# Nanobody design against a glutaredoxin

The target is glutaredoxin from *Sanguibacter gelidistatuariae*.

Target sequence: MVGTSAQTNRGDHVTTPTAPALTVTVVTANACHHCHDAIDVLMKNALSYQIDVREVPSSCAEGRELIATHRPPMSPLVLINGEYFSSGRLPRKKLRDYLNAHATPVVVDSDLTPQAARHHG

Starting nanobody, numbered sequentially along the chain: QVQLVESGGGLVQPGGSLRLSCAASGFTFRLSLMGWFRQDPGKEREFVAALFPSGDDAAYADSVKGRFTISRDNAKNTLYLQMNNPKPEDTAVYYCARLRVSGGKLTRENVDYWGQGTQVTVSS

In silico complex, binder last:
């Protein structure tokens, strides 16, 4: 990826378009075996790519509409920019390929960048 | 309505310990990225620690690594900051925060809700 990811350097980067962040919507359910995994994976990918992860409970009005529209066979339902991406277990290779092709990478700042390593239990 | 209510602040001696708590309501706490920030008078709020929803992955500012531990209890909708071996420079108002995961940064610009703050004073 070229380009100044969503770095908000004043002036200099106002004229260099930053690709808009992808909105990733996760429609969750109460008894949702894969929801924590999906959210964790997406949030960790948001450390490397410009994506906004939003959780929408299936019990709220928006969630009910999304479930009615997409009729996913399993939870969670995952949409990217409003379009169906997956349901159930989040397909990691498909996600990686999609983000590589469509998302803007973020600039890593070591002082403020979370350490996402599996370092404890 | 989202609410974040901090407690546990106060006066602590250098080398002692203090545990901050943050009671959360109005959102799905167990699926949220949560963090602590702090602020000196006249300065901008700065990142202290963040904890992913699983509770297994944490990030810390370099200035607190090894001394502070962030944790959560998803059953009680509560976030914690254990402050061990505090130093006078840790004196600040500490804020509980919910972060949006947007742009991959854990800065104050990614906070969508702030608590009211709790004062921690490390005696000199």
């Amino acid at each position: 990826m070229v380009g100044t990811s969503a770095q908000t350097n004043r002036g200099d980067h106002v004229t260099t378009p930053t690709a808009p962040a992808l909105t990733v919507t996760v429609v969750t359910a109460n008894a949702c075996h894969h929801c924590h995994d999906a959210i964790d994976v997406l949030m960790k990918n948001a450390l490397s790519y410009q994506i906004d992860v939003r959780e929408v409970p299936s019990s709220c009005a928006e969630g009910r509409e999304l479930i009615a529209t997409h009729r996913p066979p399993m939870s969670p339902l995952v949409l990217i920019n409003g379009e169906y991406f997956s349901s159930g277990r989040l397909p990691r290779k498909k996600l990686r390929d999609y983000l590589n092709a469509h998302a803007t990478p973020v600039v890593v700042d070591s002082d403020l960048t979370p350490q996402a390593a599996r370092h404890h239990g | 309505q989202v609410q974040l209510v901090e407690s546990g602040g106060g006066l602590v001696q250098p080398g002692g310990s203090l545990r901050l708590s943050c009671a959360a309501s109005g959102f799905t706490f167990r699926l949220s990225l949560m963090g602590w920030f702090r602020q000196d008078p006249g300065k901008e709020r700065e990142f202290v620690a963040a904890l992913f929803p699983s509770g297994d992955d944490a990030a810390y500012a370099d200035s607190v690594k090894g001394r502070f531990t962030i944790s959560r209890d998803n059953a009680k909708n509560t976030l914690y900051l254990q402050m061990n071996n505090p130093k006078p420079e840790d004196t600040a108002v500490y804020y509980c925060a919910r972060l949006r995961v947007s742009g991959g940064k854990l800065t104050r610009e990614n906070v969508d809700y702030w608590g009211q703050g709790t004062q921690v004073t490390v005696s000199s």

All structures and binding outcomes here are computed predictions, and none has been measured.

## Trial 1: T28M/G104L/L106Q

The predicted outcome of the nanobody substitutions T28M/G104L/L106Q is a large loss of target engagement. In the parent sequence, T28 in CDR1 only grazes the target, while in CDR3, G104 forms a backbone hydrogen bond with target A46 and L106 rests against target P114. The variant cannot be placed reliably, so no single substitution can be blamed. The starting design remains the parent.

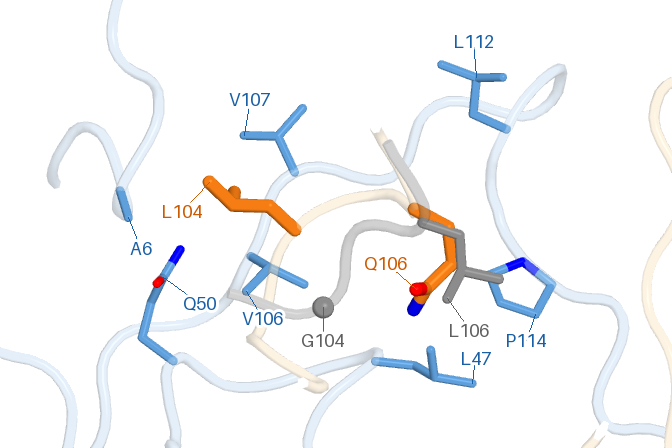
G104L and L106Q laid onto the earlier pose near target L47, V106 and P114, with old side chains gray, new ones orange and target residues blue. These views use one predicted model apiece and draw its polar contacts as dashes; the text counts only contacts that most of the models share.

## Trial 2: R30M

The model suggests that R30M raises affinity for the target. The CDR1 arginine only brushes target A29, N30 and H36. In a shifted pose, methionine lies against H36 and hydrogen-bonds to it through the backbone. An uncharged, flexible side chain probably settles more easily against that ring. R30M is carried forward.

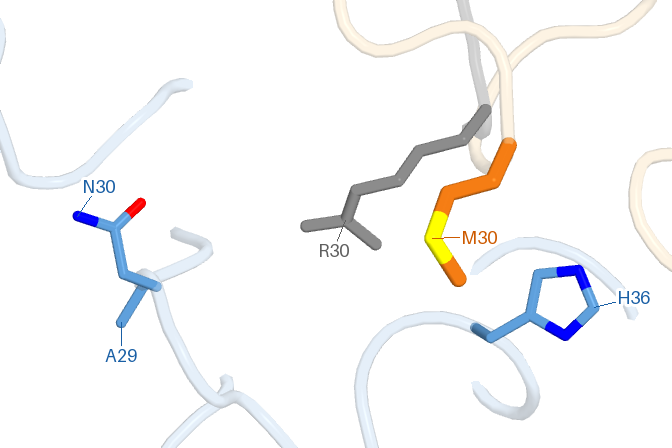
R30M beside target A29, N30 and H36.

## Trial 3: D56E/A59V/G104H

Versus the parent sequence, D56E/A59V/G104H is probably the weaker binder. In CDR2, E56 keeps the backbone hydrogen bond to target A117, and V59 gains contact with target L112 and P114. H104 meets target V106 but gives up glycine's bond to target A46. The pose shifts, breaking the hydrogen bonds from binder M30 to target H36 and binder S102 to target D52. These losses appear to outweigh the added packing, and the variant is dropped.

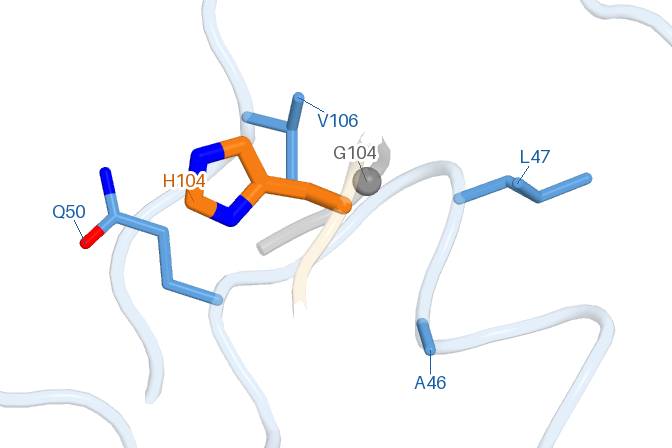
G104H near target A46, L47, Q50 and V106.

## Trial 4: S102N/K105W

For S102N/K105W, the computed outcome is a large loss of engagement. In the parent's CDR3, S102 hydrogen-bonds to target D52 and K105 hardly reaches the target. No dependable complex emerges for the variant. Asparagine may not reproduce serine's short hydrogen bond, or tryptophan may be too bulky. Neither is kept.

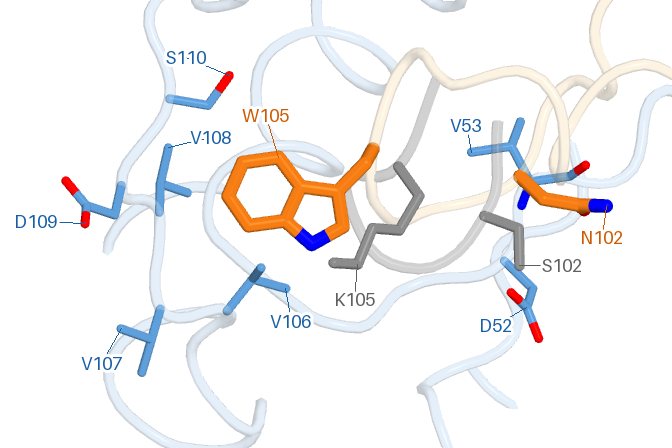
S102N and K105W with target D52, V53 and V106 through S110.

## Trial 5: L31N

The model suggests that L31N leaves affinity higher than before. Leucine at this CDR1 position lies against target H36 and E55. Asparagine hydrogen-bonds to both and also reaches target I39, although the shifted pose loses a backbone bond from binder P53 to H36. Fuller engagement of this partly polar patch probably explains the gain. L31N joins the parent sequence.

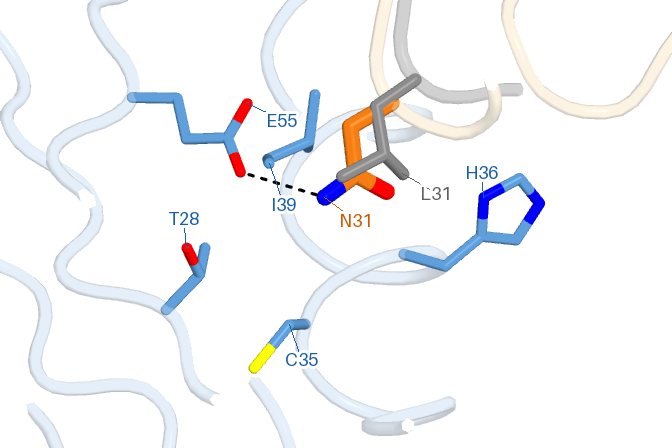
L31N among target T28, C35, H36, I39 and E55.

## Trial 6: G104R

Against the parent sequence, G104R is predicted to be a much weaker binder. Glycine now makes only light contact with target A46, L47 and V106. Arginine leans on V106, but the pose moves and binder V101 loses target A46. This lone substitution, like the earlier leucine and histidine variants, suggests that the loop needs glycine's small size or backbone freedom. G104 stays.

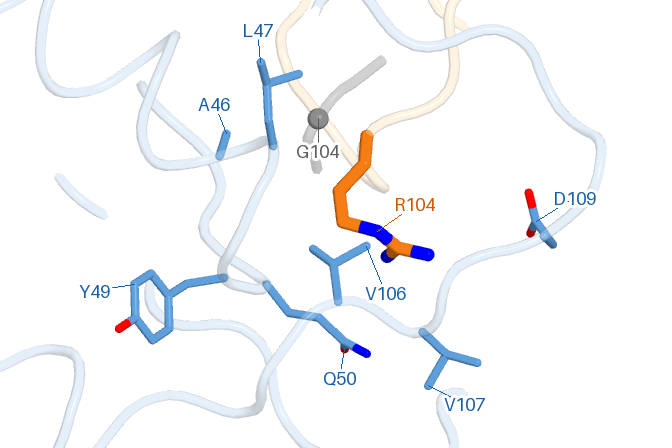
G104R near target A46, L47, Q50 and V106.

## Trial 7: L33M

The predicted outcome of L33M is essentially no change in engagement. In the current parent, this CDR1 leucine only skims target M43, whereas methionine makes firmer contact. Both are hydrophobic and similar in size, and the closer fit seems to add little. L33 is retained.

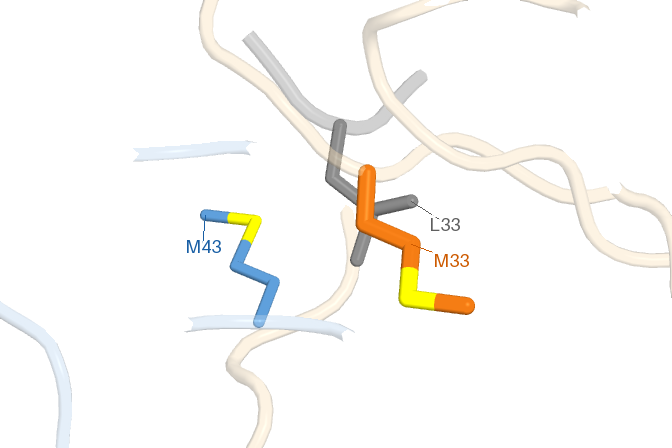
L33M beside target M43.

## Trial 8: D57E/L106F

The model suggests that D57E/L106F improves affinity. E57 in CDR2 preserves aspartate's packing and salt bridge with target K44. L106 has no stable partner in the parent, but phenylalanine reaches target L47, a suitably hydrophobic neighbor. The pose adjusts, bringing binder F47 against target P114 and binder A59 against target A116. The aromatic contact is a plausible contributor, though it is not tested alone. Both substitutions are carried forward.

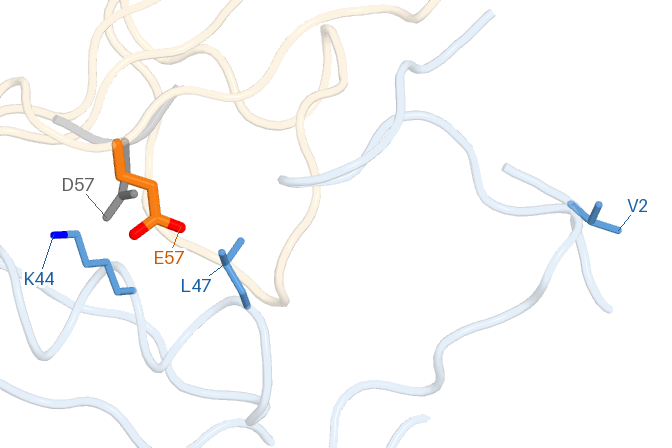
D57E with target V2, K44 and L47.

## Trial 9: S54Q/D56H/V101A

Versus the parent sequence, S54Q/D56H/V101A probably binds far more weakly. In CDR2, Q54 trades serine's side-chain hydrogen bond to target D40 for one to target D37. H56 removes an unfavorable like-charge approach to D40, but also a salt bridge with target K44. In CDR3, A101 keeps target M43 and V53 but no longer reaches A46.

The pose shifts and adds backbone hydrogen bonds to target V53, Q115 and A117, while losing packing at P114 and A116. The new bonds evidently do not compensate, and the parent is unchanged.

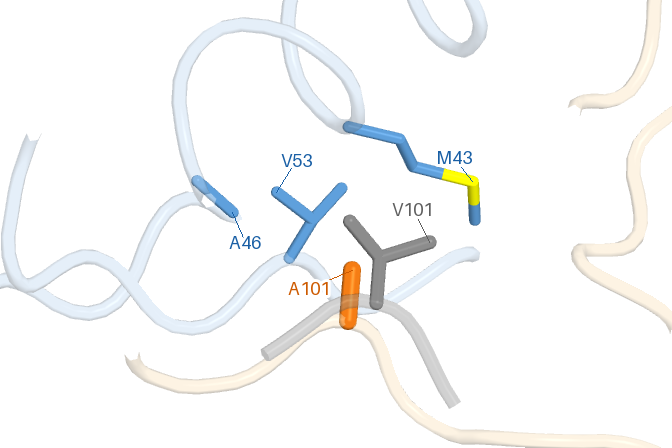
V101A with target M43, A46 and V53.

## Trial 10: P53G/S102I

The computed outcome of P53G/S102I is a loss of engagement. The CDR2 proline sits against target D40 and M43, contacts that glycine largely gives up. Isoleucine cannot supply serine's hydrogen bond to target D52. In the shifted pose, binder R100 forms a salt bridge with D52, but binder V101 loses target M43 and binder E57 loses its bridge to target K44. Either substitution could be responsible, and both are dropped.

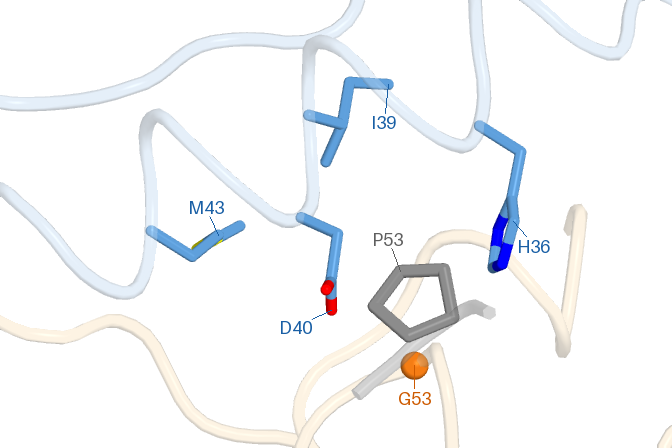
P53G beside target H36, I39, D40 and M43.

## Trial 11: F52A

The model suggests that F52A leaves affinity far lower than before. The CDR2 phenylalanine covers target M43, K44 and L47, a helical surface of hydrophobic side chains and lysine's aliphatic stem. With alanine, no reliable binding mode is found. Since nothing else changes, the ring appears to be an anchor, and F52 stays.

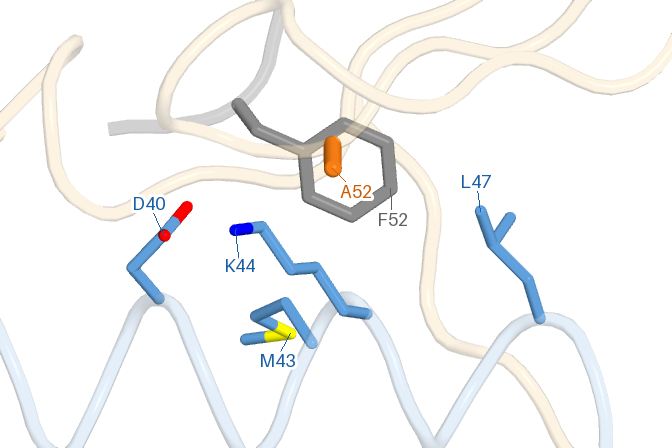
F52A facing target D40, M43, K44 and L47.

## Trial 12: N31L/V101I/F106L

Compared with the parent sequence, N31L/V101I/F106L is probably a much weaker binder. L31 retains contact with target H36 but loses I39 and asparagine's hydrogen bonds to H36 and E55. I101 exchanges target V53 for L47, while L106 lets go of L47. Undoing substitutions from two earlier gains fits the decline, but leaves the effect of V101I unresolved. The variant is set aside.

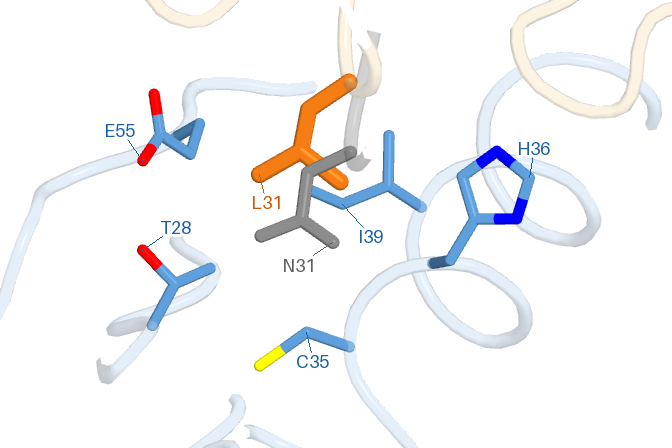
N31L among target T28, C35, H36, I39 and E55.

## Trial 13: F52I/A59G

The predicted outcome of F52I/A59G is a large loss of engagement. I52 still touches target M43 and K44 but falls short of L47, and G59 gives up packing against target A116. As the pose shifts, binder F47 leaves target P114, binder P53 leaves target D40, and binder E57 loses its salt bridge. Hydrophobicity alone may not replace the ring's reach, although A59G could contribute. Neither is kept.

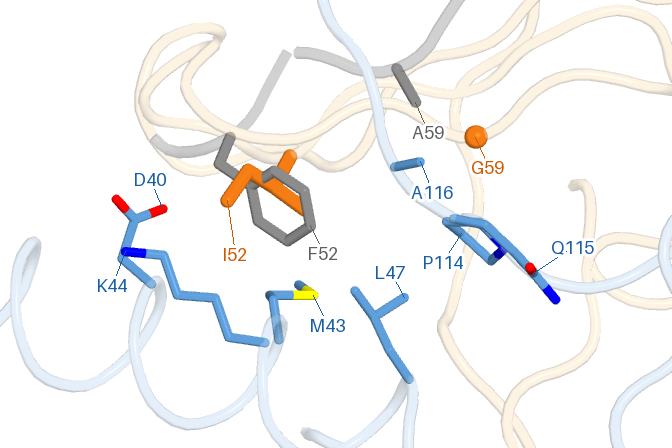
F52I and A59G with target M43, K44, L47, P114 and A116.

## Trial 14: T107D

The model suggests that T107D leaves affinity about where it was. Neither side chain at this CDR3 position holds a lasting target contact. The pose nevertheless moves, losing packing at target P114 and A116 and the salt bridge from binder E57 to target K44, which suggests these contacts are dispensable. T107 is retained.

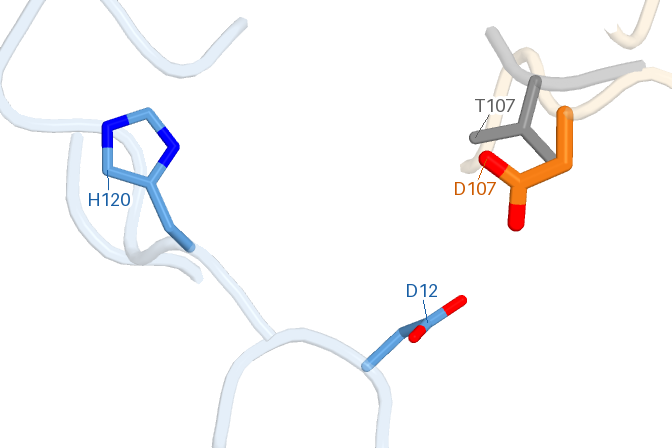
T107D with target D12 and H120.

## Trial 15: N31Y/S54G/K105L

Versus the parent sequence, N31Y/S54G/K105L is probably the stronger binder. Tyrosine gives up asparagine's hydrogen bonds but spreads across target T28, C35, H36, I39 and E55. G54 loses the serine hydroxyl yet keeps the backbone bond to target D40. Position 105 has no stable contact before or after.

Binder P53 regains its backbone bond to H36, while the binder's F47 contact with target P114 and E57 bridge to target K44 disappear. Broader packing at position 31 is a plausible explanation, but it is not isolated. All three substitutions are carried forward.

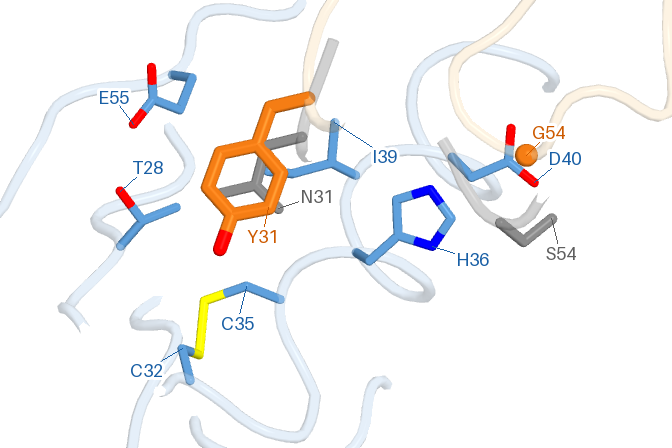
N31Y and S54G with target T28, C35, H36, I39, D40 and E55.

## Trial 16: F52W/A58L/S102D

For F52W/A58L/S102D, the computed outcome is a large loss of engagement. In the parent, F52 covers target M43, K44 and L47, A58 in CDR2 grazes target A116, and S102 bonds to target D52. The variant has no trustworthy placement. The larger side chains may crowd the interface, and aspartate may repel D52, but the causes cannot be separated. The parent stands.

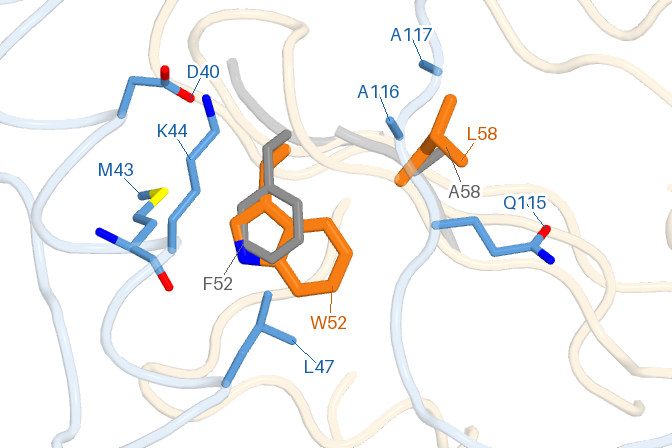
F52W and A58L laid onto the earlier pose near target M43, K44, L47 and A116.

## The best design and what the target favors

The best design comes from trial 15 and carries R30M/L31Y/S54G/D57E/K105L/L106F. It has a confidently modelled interface and is predicted to bind far better than the start.

Final sequence: QVQLVESGGGLVQPGGSLRLSCAASGFTFMYSLMGWFRQDPGKEREFVAALFPGGDEAAYADSVKGRFTISRDNAKNTLYLQMNNPKPEDTAVYYCARLRVSGGLFTRENVDYWGQGTQVTVSS

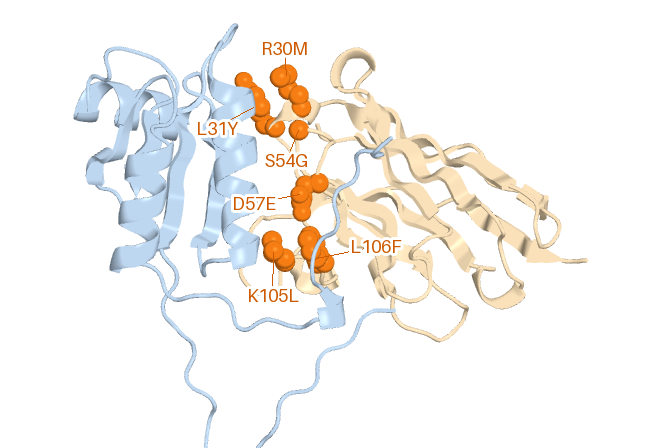
The whole final complex, with the target pale blue, the binder pale orange and side chains that differ from the start as orange spheres.

The predictions favor a binder that covers the target's helical surface from C35 to L47 and the strand residues D52, V53 and E55. Phenylalanine at binder position 52 is the clearest anchor, spanning target M43, K44 and L47, with binder P53, V101 and F106 packing around it. In CDR1, methionine is preferred to arginine at position 30. Position 31 does best with a side chain that reaches target I39 as well as H36 and E55, whether through asparagine's mixed polar and packing contacts or tyrosine's broad ring.

The favored designs also keep a small hydrogen-bonding serine at binder 102 facing target D52, a backbone bond from binder 54 to target D40, and acidic side chains at binder 56 and 57 near target K44. The salt bridge from position 57 appears optional.

The predictions argue most directly against removing the binder's F52 ring or replacing its G104. Replacing S102 also fares poorly, though only in combination with other substitutions. Firmer packing at binder 33 and a charge at binder 107 bring no predicted benefit, and extra contacts with the target's C-terminal stretch do not appear to make up for disturbing the main site.